The binder, an antibody Fv, covered a patch of β-strands and neighbouring loops on the PH domain of the mouse cytoplasmic tyrosine-protein kinase BMX, a surface where glutamates lay among aliphatic and aromatic side chains. All structures and effects on binding were computational predictions, and none was measured.

Target: KSILEELLLKKSQQKKKMSPNNYKERLFVLTKTSLSYYEYDKMKRGSRKGSIEIKKIRCVEKVNLEEQTPVERQYPFQIVYKDGLLYVYASNEESRCQWLKALQKEIR

Starting design: VH: QVQLVQSGAEVKKPGASVKVSCKASGYTFTNDSAHWVRQAPGQGLEWMGRIIVDFDIIKYAPRLQDRVTMTRDTSTSTVYMELSSLRSEDTAVYYCARIGANPKMYWGQGTTVTVSS VL: DVVMTQSPLSLPVTLGQPASISCKSSQSVLKYRIVGTVNWFQQRPGQSPRRLIYEISKRASGVPDRFSGSGSGTDFTLKISRVEAEDVGVYYCMQEIFGISTFGQGTRLEIK

Folding the sequences together gives this model.
């Protein structure tokens, strides 16, 4: 059962050298046990591109990033977890706050 | 003076394709989003798709997904929309719209595409 | 499939009087489950559209303060506090969910 779902922009951890284009649009899905993100196309499904167990998330917080980001996607937050870090970009402040509150509730 | 200038009117036969261009001038769009919207004669607006220009991140309207292709040329500040397998119901004015800083939205003048046998 | 249903489809208004246009979505914009947004556009006769309201209630640059937007859930409203002659045209709502946008049918505003 999902708590929150939204198409967000994620900063890609990049494998291809030299690409300045390092953002991906992903459908993020929060459940009580995991935060997962998927390709989203053709109205629905796509492959799961990643998943983080809620118990492995250490914190979530707003961040200020000085790099170029798409217009209408300038509300970043980060998710710090045991094995890494995600930068995620919301399209407005209300959405960012919803994600922060939902994630903070579930990681406690 | 910010302008979005679209390519000129086109007359096409059913089954053909059309490619409409939309070039920005008078303003430097960085990391902008561009939308394509069409309007059949006497009808309302229909959203066709959106491209996040500098990153080539695209979403298409589901009904048009199999026939529409959006591309861009960032060196000329131009976005393109190509619609294939044209039908008479594709007759419409095609608008581009781009969103710049302070989310101001700019619109092109429209491009009339007429599909007739 | 998202459908945005506008009412009324035709809206004759006396100069100086208020006008209100309703838009109802077949898909809820739920803050906790599905996040999306609503924009409002104006198209004057013979012109390209322009955006009046974004993010449900934020007025776009250059739009007079007599225009306001509100709403939540499935119900959204555009209001004009005092209609002026230049407001003649067709008004559209548009909902965006998961990157896909859908326009309403349009509301034609005329001075009676």

Residues were numbered sequentially along each chain, not by an antibody scheme. Each mutant was compared with the template, meaning the best design up to that point.

## VH Arg50Gly

The VH Arg50Gly mutant was dropped, as it was predicted to bind far worse. In the template, this CDR-H2 arginine formed a salt bridge with target Glu25, despite lying near the like charge of target Arg73. Glycine gave no reliable model of the complex, but the salt bridge probably mattered more than any repulsion relieved.

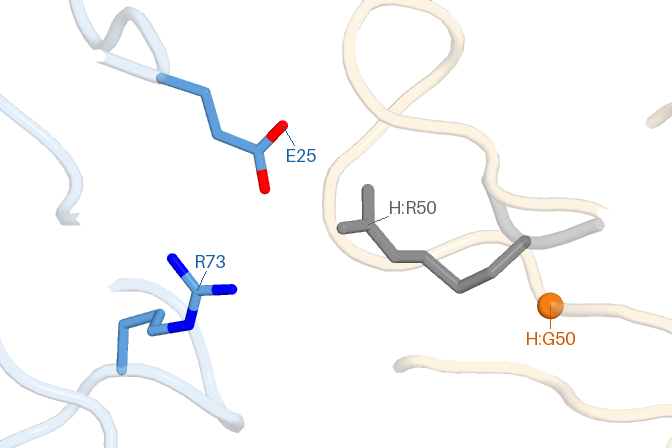
VH Arg50Gly, with the old side chain in gray, the new residue in orange, and target Glu25 and Arg73 in blue. These views use one predicted model apiece and draw its polar contacts as dashes; the text counts only contacts that most of the models share.

## VH Phe55Ile

Compared with the template, VH Phe55Ile produced looser predicted binding. The CDR-H2 phenylalanine had rested against target Asn21, Tyr23 and Pro70. The mutant's placement was uncertain, though a branched aliphatic group may have been a poor substitute for a flat ring beside tyrosine and proline.

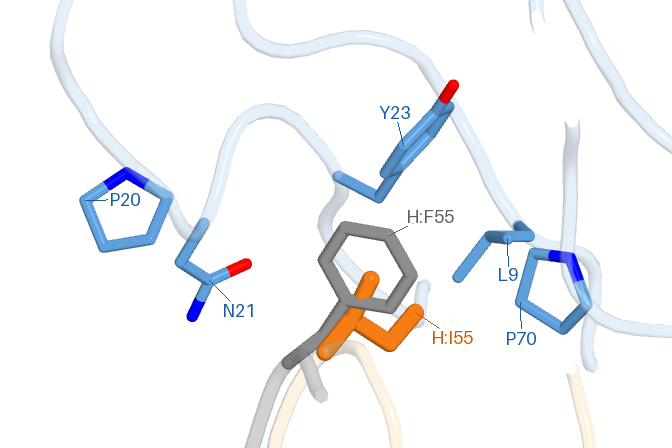
VH Phe55Ile beside target Asn21, Tyr23 and Pro70.

## VL Arg33Lys

VL Arg33Lys showed a loss in computed affinity. This CDR-L1 arginine had made a backbone-to-backbone hydrogen bond with target Glu5, which lysine could in principle also make. The mutant could not be positioned reliably, and the contacts left the loss unexplained.

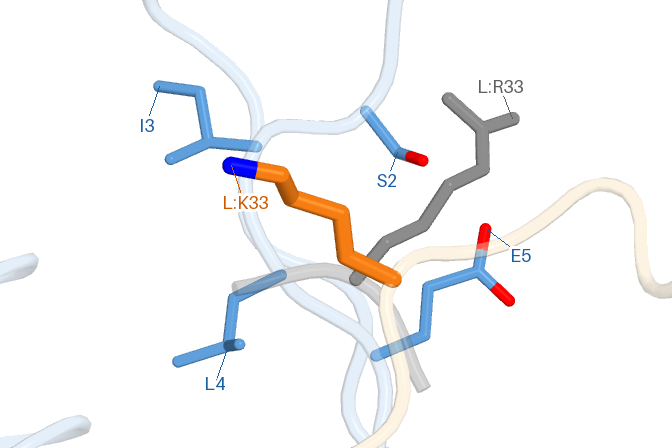
VL Arg33Lys with target Ser2, Ile3, Leu4 and Glu5.

## VL Val35Ile

Benchmarked against the template, VL Val35Ile ranked far higher for predicted binding. Valine, in CDR-L1, had lain against target Leu4 and Glu6. Isoleucine kept those strand contacts, reached Gln98 and Trp99 on the target's helix, and added a main-chain hydrogen bond with target Glu5. The extra carbon likely filled space between strand and helix, while the retained β-branch suited an extended backbone. The swap was carried forward.

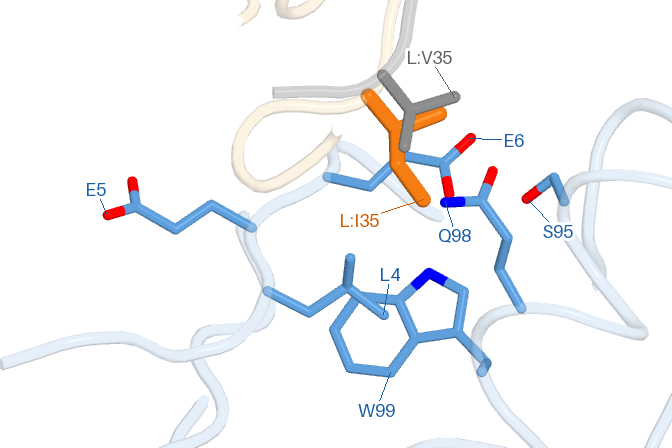
VL Val35Ile among target Leu4, Glu5, Glu6, Gln98 and Trp99.

## VH Ser33Thr

Modelling suggested that VH Ser33Thr had little effect on recognition of the target. The CDR-H1 serine had only grazed target Glu72, and threonine made no consistent contact. Nearby, VH Asn31 lost its hydrogen bond to target Gln68, with no evident net cost. The template kept serine.

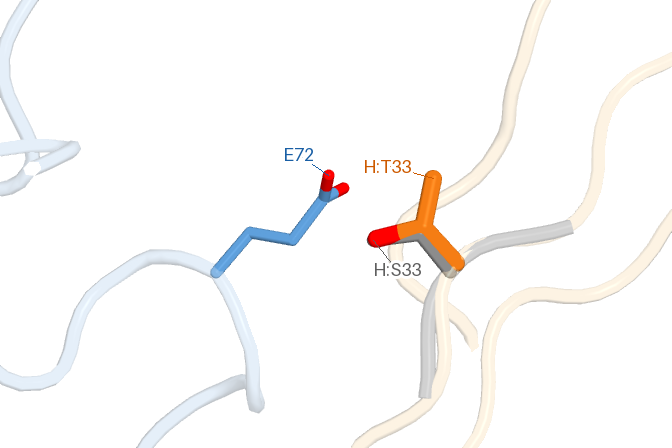
VH Ser33Thr near target Glu72.

## VL Phe98Leu

With VL Phe98Leu, the modelled complex seemed far more loosely bound. The CDR-L3 phenylalanine had nestled among target Glu5, Glu6, Leu7, Leu27 and Tyr40, whereas leucine no longer reached Glu5 or Leu27. New hydrogen bonds from VH His35 to target Glu72 and from VL Glu55 to target Tyr75 did not compensate. The smaller side chain apparently left this site underfilled.

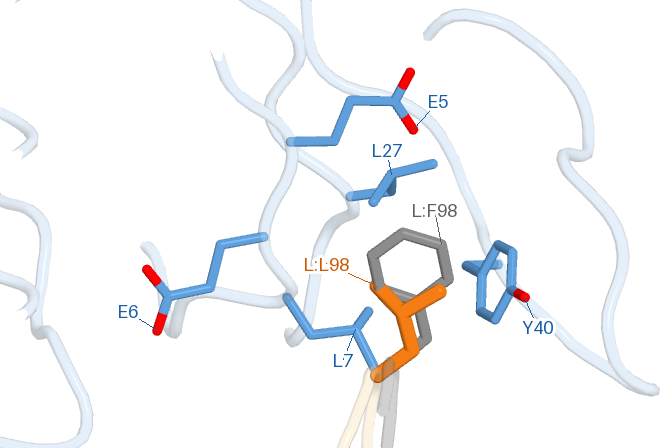
VL Phe98Leu among target Glu5, Glu6, Leu7, Leu27 and Tyr40.

## VH Gly100Pro

The VH Gly100Pro mutant brought no real gain or loss in predicted binding. Glycine and proline alike just brushed target Val71 from CDR-H3, so restricting the backbone here seemed tolerated but added no useful packing. The template kept glycine.

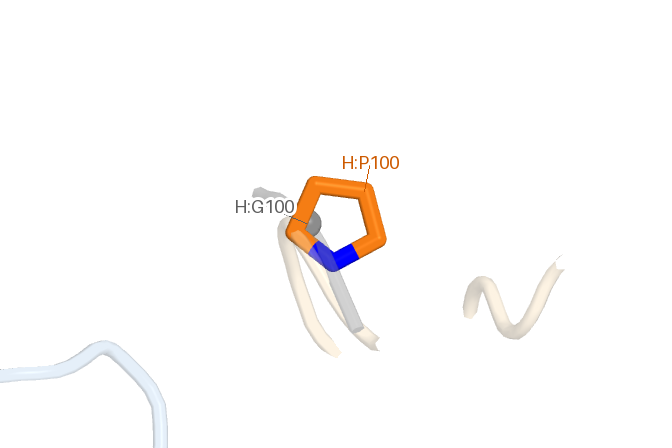
VH Gly100Pro, with no target residue close enough to be drawn.

## VH Pro103Lys

Relative to the template, VH Pro103Lys produced tighter predicted binding. The CDR-H3 proline had no lasting contact with the target, while lysine lightly touched target Val71 and Ser91. VH Asn31 meanwhile lost its hydrogen bond to the backbone of target Thr69. These contacts hardly explained the gain, although a freer loop or a positive charge near a glutamate-rich surface may have helped. The swap joined VL Val35Ile in the template.

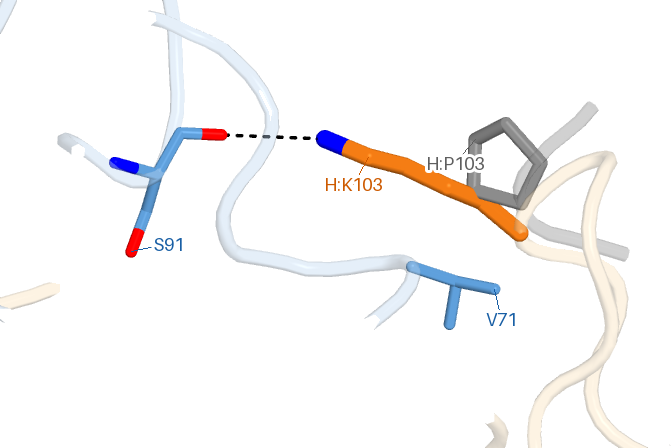
VH Pro103Lys with target Val71 and Ser91.

## VH Arg50Asn

Assessed against the target, VH Arg50Asn showed a large loss in predicted affinity. No dependable bound arrangement emerged. Asparagine is polar but short and neutral, so it could not reproduce arginine's salt bridge with target Glu25. Together with the glycine mutant, this pointed to a need for reach, positive charge or both.

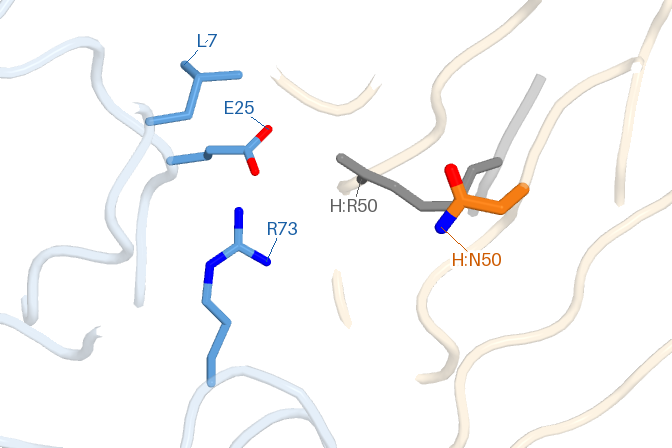
VH Arg50Asn with target Leu7, Glu25 and Arg73.

## VH Phe55Ile, retested

Benchmarked against the current template, VH Phe55Ile again ranked lower for predicted binding. Phenylalanine had contacted target Tyr23 and Pro70; isoleucine met these plus Leu9, Pro20 and Val71, and VL Phe98 gained contact with target Leu7.

VH Asn31 also shifted along the target's loop. It lost its hydrogen bond to Gln68, traded packing against Thr69 for Val71, and moved its backbone hydrogen bond from Val71 to Glu72. The wider contact apparently did not offset losing the ring and disturbing this pairing.

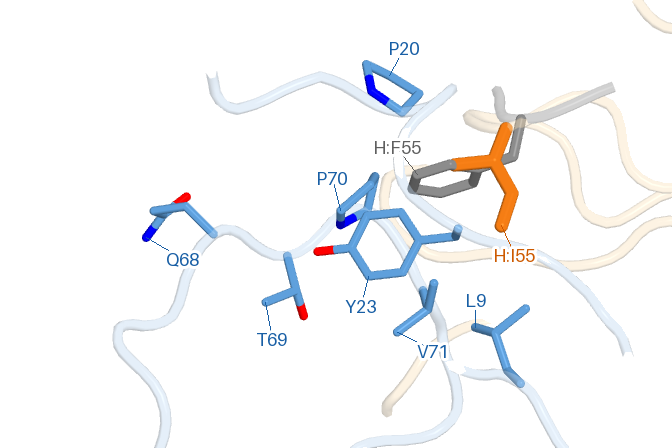
VH Phe55Ile among target Leu9, Pro20, Tyr23, Pro70 and Val71.

## VH Asn31Asp

The model suggested that VH Asn31Asp hindered recognition of the target. Aspartate preserved the CDR-H1 asparagine's hydrogen bond to target Gln68, its packing against Thr69 and Pro70, and its backbone pairing with Val71, and it also leaned on Gln68. With no contact lost, the likelier cause was the new negative charge, which is costly to bury and faced a loop carrying target Glu72.

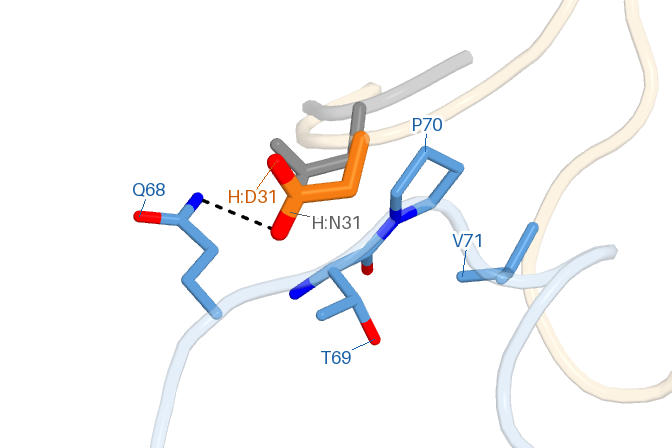
VH Asn31Asp along target Gln68, Thr69, Pro70 and Val71.

## VH Phe55Pro

With VH Phe55Pro, the complex was predicted to be far more loosely bound, and its geometry was uncertain. Proline removed the aromatic ring that had met target Tyr23 and Pro70. It also constrains the backbone and lacks an amide hydrogen, so it may have distorted CDR-H2.

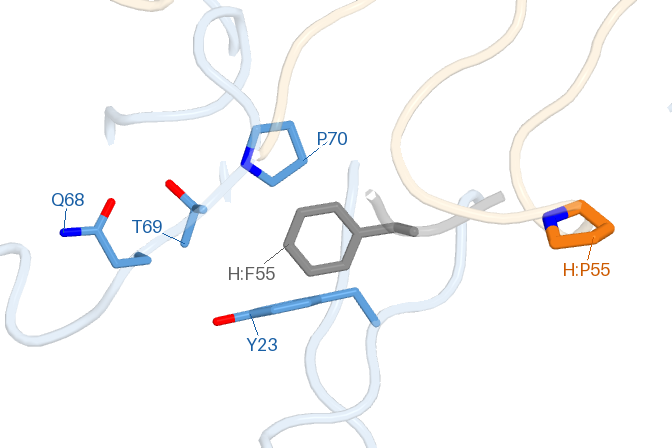
VH Phe55Pro laid onto the template's pose, with target Tyr23, Gln68, Thr69 and Pro70.

## VH Phe55Asn

The VH Phe55Asn mutant was expected to bind worse and was dropped. Where phenylalanine had sat against target Tyr23 and Pro70, asparagine only skimmed them and Asn21. Aliphatic, cyclic and polar replacements had all fallen short, consistent with a preference for an aromatic face.

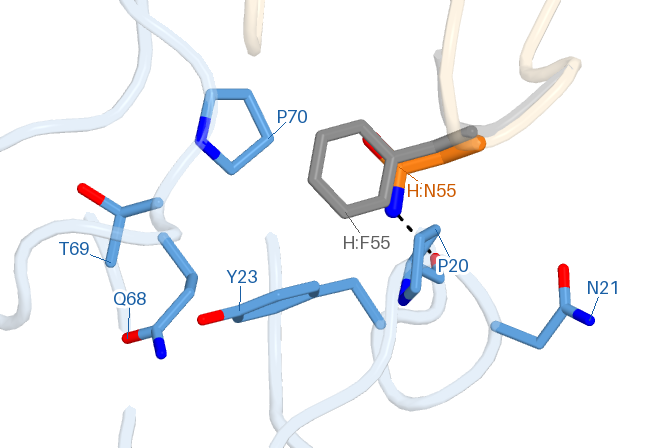
VH Phe55Asn beside target Asn21, Tyr23 and Pro70.

## VH Ser33Thr, retested

On the template that now included VH Lys103, VH Ser33Thr produced tighter predicted binding and was carried forward. Serine and threonine both made only glancing contact with target Glu72, so direct contacts did not explain the gain. This time VH Asn31 kept its hydrogen bond to target Gln68, hinting that the effect depended on the surrounding loops.

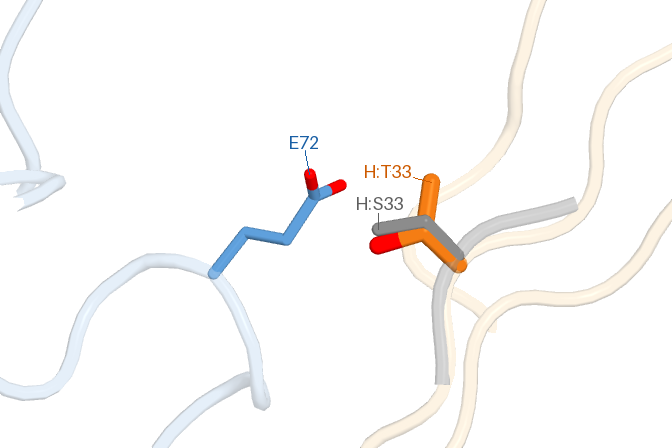
VH Ser33Thr shown with target Glu72.

## VL Phe98Trp

VL Phe98Trp registered a loss in computed affinity. Tryptophan retained phenylalanine's contacts with target Glu5, Glu6, Leu7, Leu27 and Tyr40 and added a hydrogen bond to the Glu5 backbone, while VH Phe55 gained contact with target Thr69. None of this accounted for the loss. Given the leucine result, the site may have fitted phenylalanine's size and shape best.

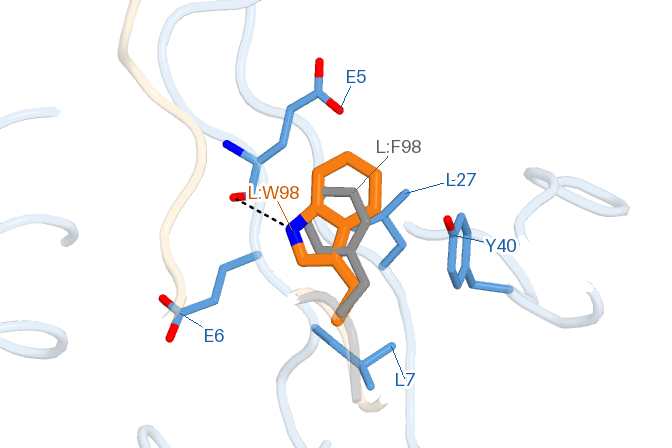
VL Phe98Trp among target Glu5, Glu6, Leu7, Leu27 and Tyr40.

## The final template

The best design carried VH Ser33Thr/Pro103Lys and VL Val35Ile. It was predicted to bind far better than the start, and its interface was modelled with confidence.

Final design: VH: QVQLVQSGAEVKKPGASVKVSCKASGYTFTNDTAHWVRQAPGQGLEWMGRIIVDFDIIKYAPRLQDRVTMTRDTSTSTVYMELSSLRSEDTAVYYCARIGANKKMYWGQGTTVTVSS VL: DVVMTQSPLSLPVTLGQPASISCKSSQSVLKYRIIGTVNWFQQRPGQSPRRLIYEISKRASGVPDRFSGSGSGTDFTLKISRVEAEDVGVYYCMQEIFGISTFGQGTRLEIK

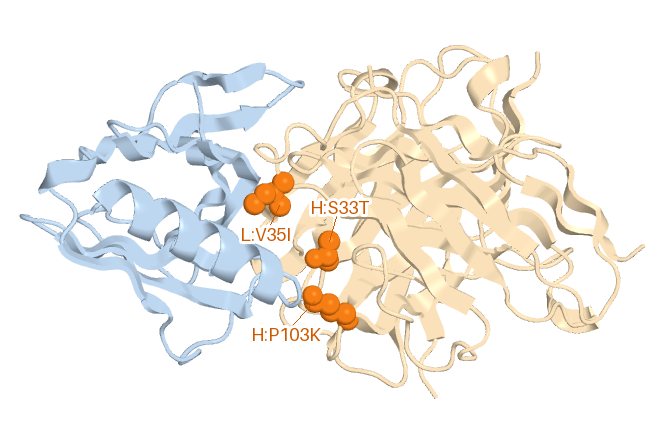
The whole final complex, with the target in pale blue, the binder in pale orange, and VH Thr33, VH Lys103 and VL Ile35 as orange spheres.

## What the target favored

The predictions favored well-fitted nonpolar side chains: VL Ile35 spanning the target's strand and helix, VL Phe98 against target Leu7, Leu27 and Tyr40, and VH Phe55 against target Tyr23 and Pro70. They also favored a long, positive arginine at VH 50 facing target Glu25, neutral VH Asn31 along the target's Gln68–Val71 loop, and arginine over lysine at VL 33.

VH Lys103, which hydrogen-bonded to the target's Ser91 backbone in the final model, was preferred to proline, and VH Thr33 helped only once that lysine was present. Salt bridges from VH Lys59 to target Glu25 and from VL Lys58 to target Glu94 also appeared in that model, though neither was tested.

The swaps to avoid, by these predictions, were short neutral residues at VH 50, a negative charge at VH 31, loss of either phenylalanine ring, and a bulkier ring at VL 98. Extra contacts alone did not ensure tighter predicted binding.